The target was a bacterial YgiT-type zinc finger protein.

Target sequence: MKCVICKSPDIKKKKVQEEIKKGEDIVLIPLEILVCFNCGERYYDRKAMRKIEEAKQRLTKHELQIKEIGKVFLAEAV

Starting minibinder sequence: NNFFSEEVEKVYKGYKIIAGIEKDDPSKVYLNVYPEDYEDEEDLPYALFRVKISIKRLKEIVNKALEKAEKENLSFEEFIDIVVEEIRKQ

This is the structural model for those sequences.
């Protein structure tokens, strides 16, 4: 398998945090996915997609345990 | 069914391309490429592009790339390179 961005064959599984948006909040979901180690391109299989879907559903139902780790701010015009 | 809001699927020179937009997050566009007769769909890796585009625009990108590829008899890799380049411009 070659990376679609940089053509590197160096694509391996890596533990990452996937961003899920909920209103103004960002929730990070732990996943293990393929990542290109040359350019950082992320690759998702159906297992990873189902974990993302499940996390979204649990968030909507207020059934996902989450811990606040930071805040998101909107910068004023530069 | 539930992960993409909508998708586009095309076949060219014995390979299949699937592109879709994540449901409820139009800033996440996914692209997968595999042999048409590939049986292990669960393991197929989808590349993520963090670009905000409409499904109409995604379909236009794929369709125009396919039209060019057929007209110029491009390789499948050349076809995909066009699609990737156009998605990344968004």
């Amino acid at each position: 398998m070659k990376c679609v961005i940089c053509k590197s064959p160096d694509i391996k599984k890596k533990k990452v945090q996937e961003e899920i948006k909920k209103g103004e909040d960002i929730v990070l979901i732990p996943l293990e996915i393929l990542v290109c180690f040359n350019c950082g391109e992320r690759y998702y299989d159906r297992k990873a997609m189902r974990k993302i879907e499940e996390a979204k559903q649990r968030l909507t139902k207020h059934e996902l345990q989450i811990k606040e780790i930071g805040k998101v701010f909107l910068a004023e015009a530069v | 069914n539930n992960f993409f809001s909508e998708e586009v699927e095309k076949v060219y020179k014995g390979y299949k391309i699937i592109a879709g937009i994540e449901k409820d997050d139009p800033s996440k566009v996914y692209l997968n490429v595999y042999p048409e007769d590939y049986e292990d769909e669960e393991d197929l890796p989808y590349a993520l592009f963090r670009v905000k585009i409409s499904i109409k625009r995604l379909k236009e990108i794929v369709n125009k790339a396919l039209e060019k590829a057929e007209k110029e008899n491009l390789s499948f890799e050349e076809f995909i390179d066009i699609v990737v380049e156009e998605i990344r411009k968004q």

All structures and binding effects described here were predicted by computation, not measured.

## Mutant 1

The combination of L44Y, F49V and D81E ranked far worse than the starting design. No reliable binding pose emerged. The binder's loop residue Leu44 had only grazed the target, Phe49 in strand 4 had packed against target Ile5, and Asp81 in helix 2 had formed a salt bridge with target Lys7. A smaller valine may have left Ile5 less covered, but the mutations were not separated.

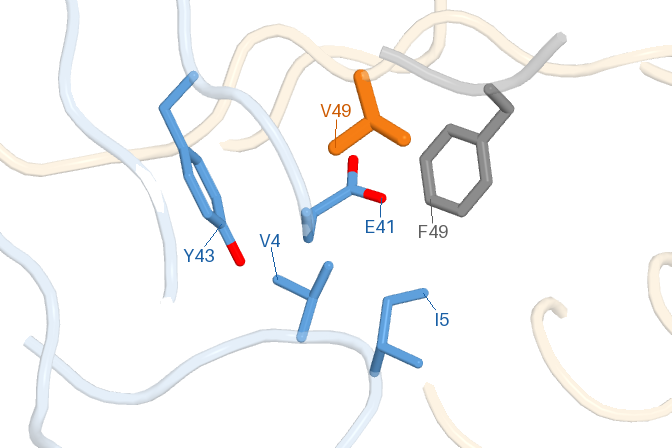
F49V laid onto the earlier pose near target Val4, Ile5 and Tyr43, with the old side chain gray, the new one orange and target residues blue. Throughout, dashed lines are the polar contacts of just the one model drawn; some don't hold up in repeat predictions, and the text doesn't count them.

## Mutant 2

P45L was predicted to bind much more weakly. Pro45, in the binder loop before strand 4, had rested against target Met1 and Tyr43, and leucine gave no dependable pose. Proline restricts the backbone and may have held this loop in shape in this sequence.

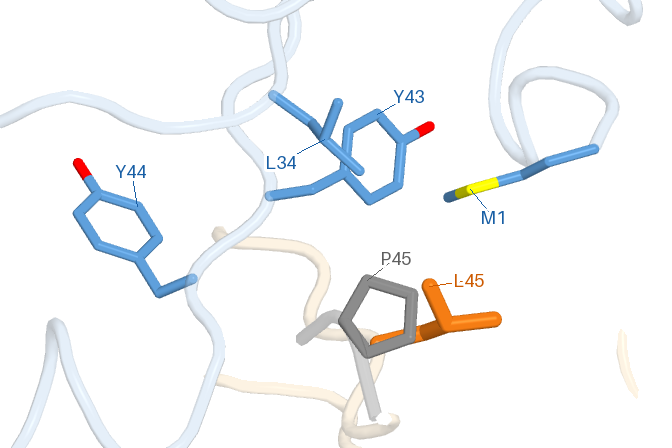
P45L beside target Met1, Leu34 and Tyr43.

## Mutant 3

I87L was expected to help, and this mutant became the best design so far. Neither side chain made steady contact with the target from this position in helix 2. Elsewhere, binder Asp43 no longer sat near the like-charged target Asp45, although binder Glu77 lost its salt bridge to target Lys2. Leucine generally suits helices better than isoleucine, so the benefit may have arisen within the binder.

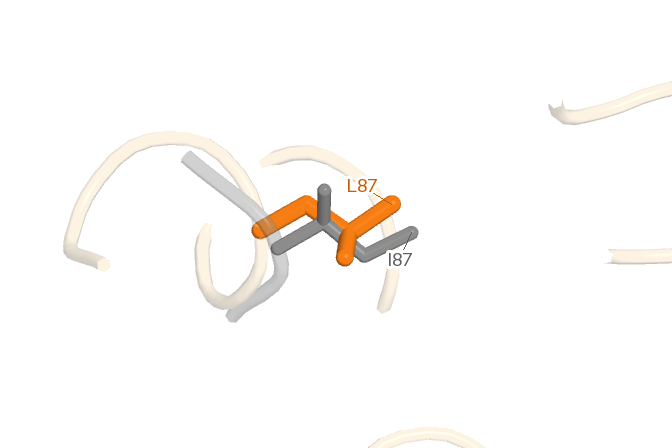
I87L, with no target residue close enough to be drawn.

## Mutant 4

P45L, now added to the design carrying I87L, ranked far worse. Proline's packing against target Met1 and Tyr43 again gave way to an uncertain pose.

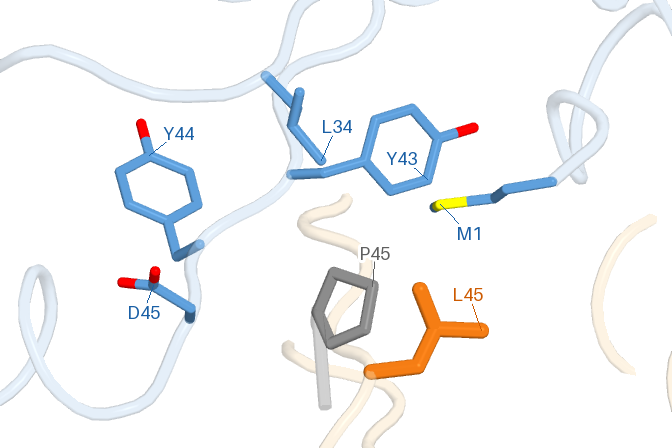
P45L near target Met1, Tyr43 and Asp45.

## Mutant 5

V84A was expected to hurt considerably. Val84 in binder helix 2 had packed against target Val4, which alanine scarcely reached. Binder Tyr46 gained packing and a hydrogen bond with target Arg46, but these apparently did not make up for the lost hydrophobic cover.

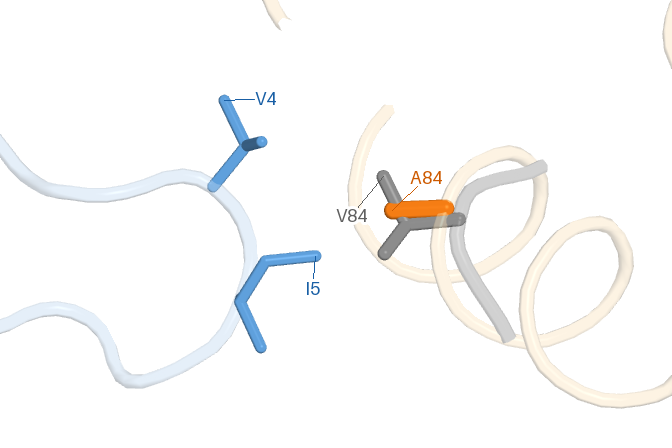
V84A next to target Val4 and Ile5.

## Mutant 6

Together, K23Y, A47G and F49V ranked far worse. The complex could not be modelled with confidence. The backbone of binder loop residue Lys23 had hydrogen-bonded to target Lys56, while in strand 4 Ala47 had packed against target Glu41 and Tyr43, and Phe49 against Ile5. Glycine tends to destabilize strands, and F49V had also been present in mutant 1, but no single cause could be assigned.

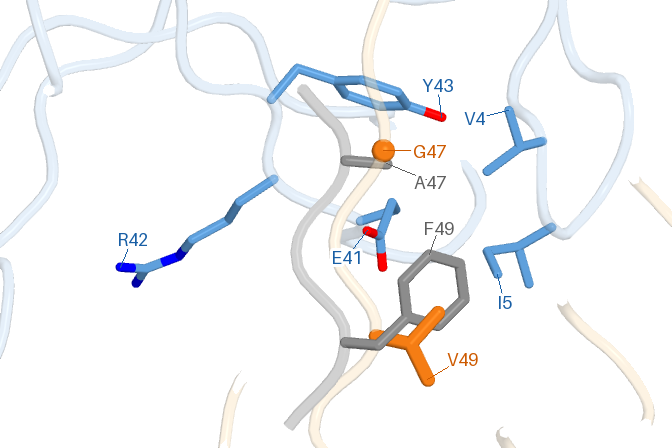
A47G and F49V laid onto the earlier pose near target Ile5, Glu41 and Tyr43.

## Mutant 7

With L48I, the binder was predicted to bind far more weakly. Leu48 in strand 4 had packed against target Tyr44, with its backbone hydrogen-bonded to target Glu41 and the backbone of Arg42. Isoleucine yielded no convincing pose, perhaps because a side chain that branches next to the backbone fitted poorly where the strands paired.

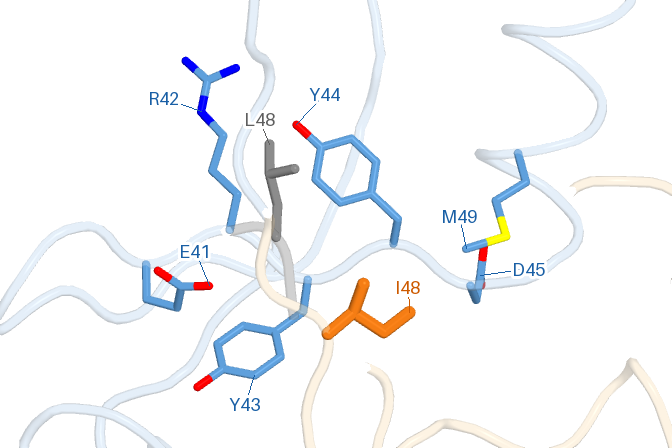
L48I laid onto the earlier pose beside target Glu41, Arg42 and Tyr44.

## Mutant 8

E22Y ranked far worse. Glu22 in binder strand 2 had formed a salt bridge with Lys56 on the target's helix. Uncharged tyrosine could not supply that attraction, which may help explain why no reliable pose was found.

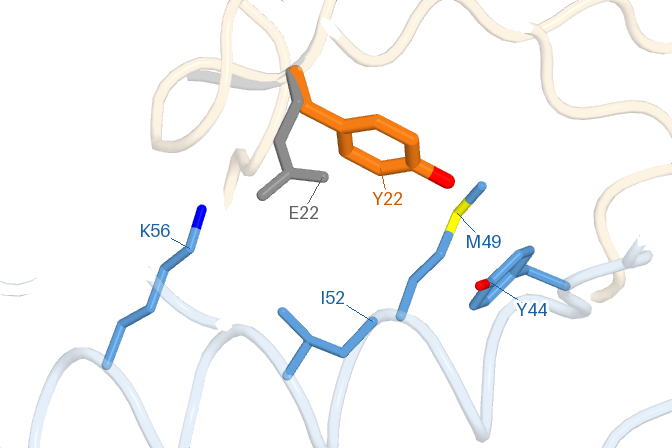
E22Y laid onto the earlier pose near target Met49, Ile52 and Lys56.

## Mutant 9

A47N was expected to hurt substantially. Binder Ala47 had fitted against target Glu41 and Tyr43. Asparagine packed against Val4 and Tyr43 and hydrogen-bonded to Glu41 and the backbone of Arg42, and binder Tyr46 gained contacts with target Arg46. However, the backbone of binder Leu48 lost its hydrogen bond to Glu41, suggesting that the larger, polar side chain disturbed the strand pairing.

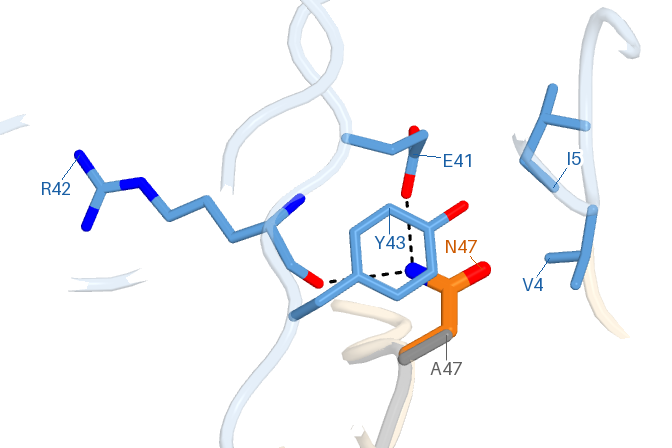
A47N among target Val4, Glu41, Arg42 and Tyr43.

## Mutant 10

F3L was predicted to bind much more weakly. Phe3, in the binder's N-terminal loop, had lain across Met49, Ile52 and Glu53 of the target's helix, with a backbone hydrogen bond to Glu53. Leucine left the pose unresolved, so this patch probably needed the broad aromatic ring and not merely a hydrophobic residue.

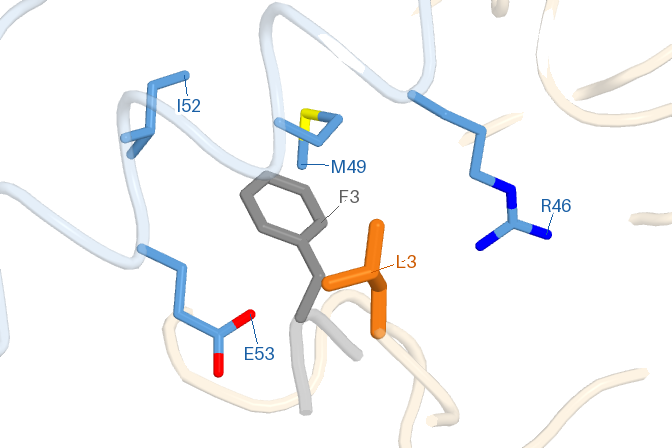
F3L near target Met49, Ile52 and Glu53.

## Mutant 11

V33P was predicted to bind more tightly and was carried forward with I87L. Val33, in a binder loop, had made no steady target contact, whereas proline packed against target Val4. The neighboring binder Tyr34 also gained packing against target Met1 and Lys2 and a hydrogen bond to the Lys2 backbone. Proline may have set the loop in a shape that matched the target's N-terminus.

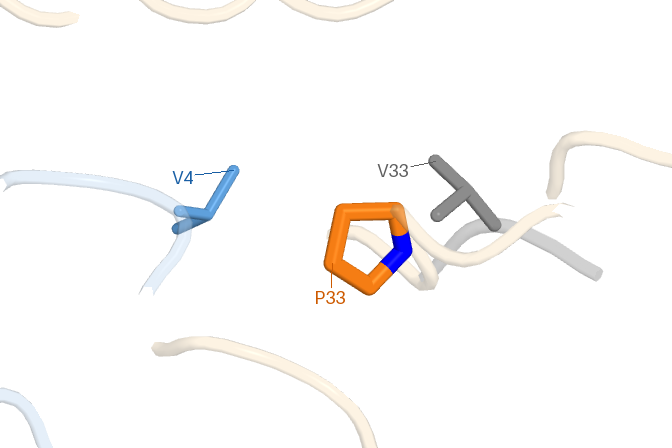
V33P beside target Val4.

## Mutant 12

E22F ranked worse than the best design so far. Phenylalanine traded the salt bridge with target Lys56 for packing against Met49 and Glu53. Binder Phe3 shifted from target Ile52 toward Arg46 and Arg50, binder Phe4 lost Met49, and the backbone of binder Lys23 lost its hydrogen bond to Lys56. Binder Asp24 also approached the like-charged target Glu53. As with tyrosine, an aromatic ring seemed a poor substitute for the negative charge.

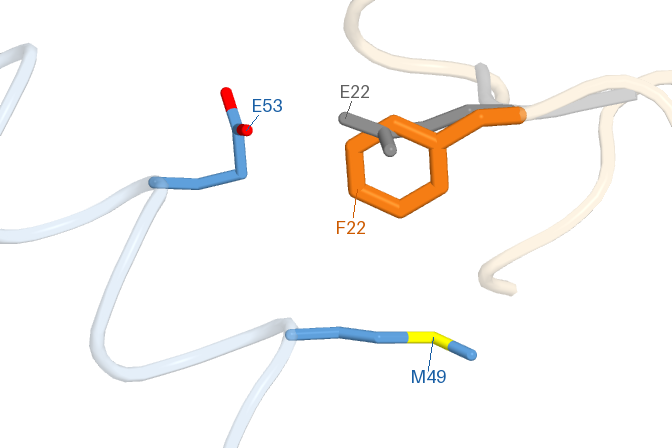
E22F near target Met49 and Glu53, with the old binder laid onto the new pose.

## Mutant 13

P45L, L48K and R50E together were expected to help, and all were kept in the best design so far. Binder Leu45 packed against target Met1, Leu34 and Asp45, where proline had touched Met1 and Tyr43. Binder Lys48 preserved leucine's backbone hydrogen bonds and packing against target Tyr44, and added a hydrogen bond to Tyr44 and a salt bridge with target Glu18. It did, however, lie near the like-charged target Arg42. Further along strand 4, Glu50 made no steady contact but removed the repulsion between binder Arg50 and target Arg42. Binder Glu42 lost its backbone hydrogen bond to target Arg46.

Better charge matching was a plausible explanation, although no mutation could be credited individually. Because P45L alone had ranked far worse, its tolerance here may have depended on the accompanying mutations or on V33P.

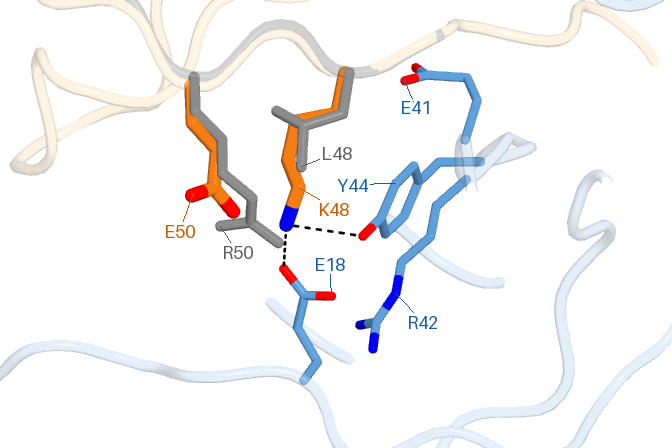
L48K and R50E near target Glu18, Arg42 and Tyr44.

## Mutant 14

Y46F ranked about the same and was not kept. Like tyrosine, phenylalanine in binder strand 4 paired its backbone with target Tyr44 and packed against Met49, and it also touched target Arg46. The hydroxyl group therefore appeared dispensable.

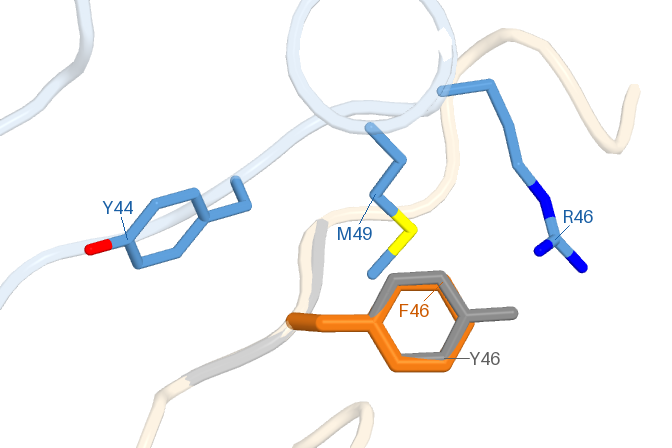
Y46F beside target Tyr44, Arg46 and Met49.

## Mutant 15

The mutant carrying N1E, F3E and Y46F was predicted to bind more weakly. Binder Asn1 had only brushed the target, and Glu1 made no steady contact. Glu3 formed salt bridges with target Arg46 and Arg50 and packed against Met49 and Arg50, but lacked phenylalanine's contacts with Ile52 and Glu53. Phe46 behaved as in mutant 14.

Among other shifts, binder Asn2 lost its hydrogen bond to target Glu53, and binder Asp25 and Ser27 lost target Lys21. Since Y46F alone had been neutral and F3L unfavorable, removal of the Phe3 ring was the likeliest cause, though it was not isolated here.

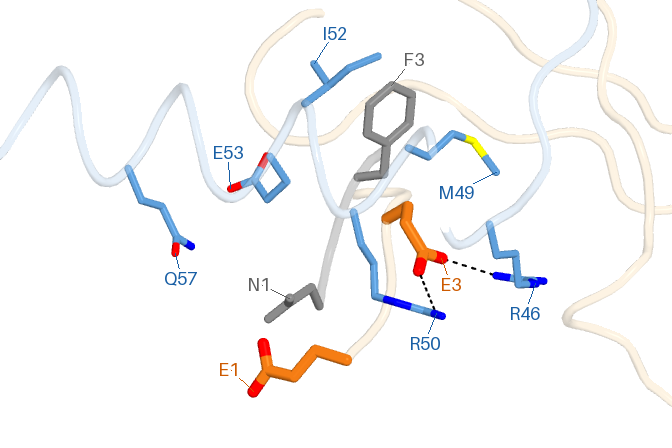
F3E and N1E near target Arg46, Met49, Arg50 and Glu53.

## Mutant 16

Y30M was expected to hurt. Methionine in binder strand 3 still packed against target Tyr44 and Met49, as tyrosine had. However, binder Asn2 and Phe3 lost their backbone hydrogen bonds to target Glu53, and Phe3 lost contact with Ile52. The rigid ring may have helped position the binder's N-terminal loop.

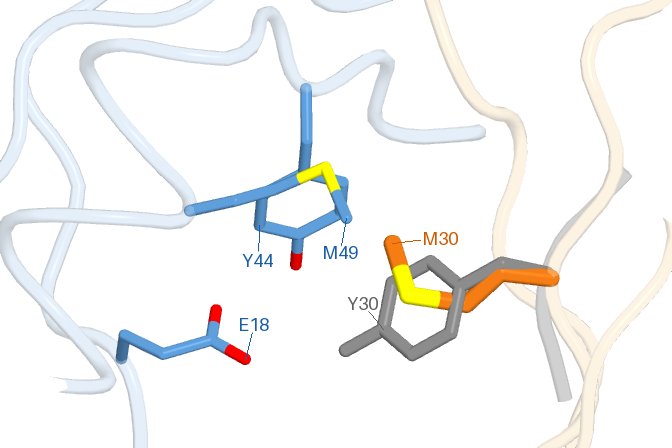
Y30M near target Glu18, Tyr44 and Met49.

## Best design and target preferences

Mutant 13 was the best design overall, carrying V33P, P45L, L48K, R50E and I87L. It ranked far better than the starting design, and its interface was predicted with confidence.

Final sequence: NNFFSEEVEKVYKGYKIIAGIEKDDPSKVYLNPYPEDYEDEEDLLYAKFEVKISIKRLKEIVNKALEKAEKENLSFEEFIDIVVEELRKQ

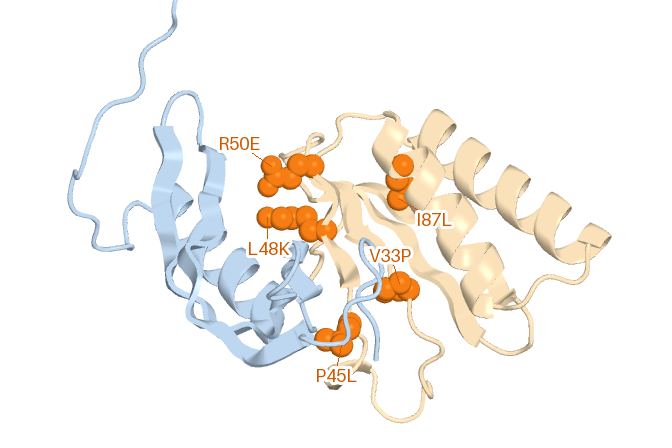
The final complex, with the target pale blue, the binder pale orange and the side chains that differ from the start shown as orange spheres.

The predictions favored a binder strand paired with target residues Glu41 to Tyr44. This strand suited tyrosine or phenylalanine at position 46, a small alanine at 47, and leucine or lysine at 48. On one side, the target's helix around Met49 and Ile52 was best covered by aromatic residues at binder positions 3 and 30. On the other, target Val4 and Ile5 were met by the hydrophobic Pro33, Phe49 and Val84, with Tyr34 against the target's N-terminus.

Around this core, the favored design placed acidic Glu22 opposite target Lys56, and Glu77 and Asp81 opposite Lys7. Its basic Lys28 and Lys48 faced target Glu18, and position 50, near target Arg42, was no longer positive.

The predictions argued against shrinking Phe3 or Val84, replacing Tyr30 with methionine, putting an aromatic residue at 22, or introducing asparagine at 47 or isoleucine at 48. Leucine at 45 was favored only in combination with other mutations. New polar contacts generally did not pay off when they came at the expense of existing packing or backbone hydrogen bonds to Glu41 and Glu53.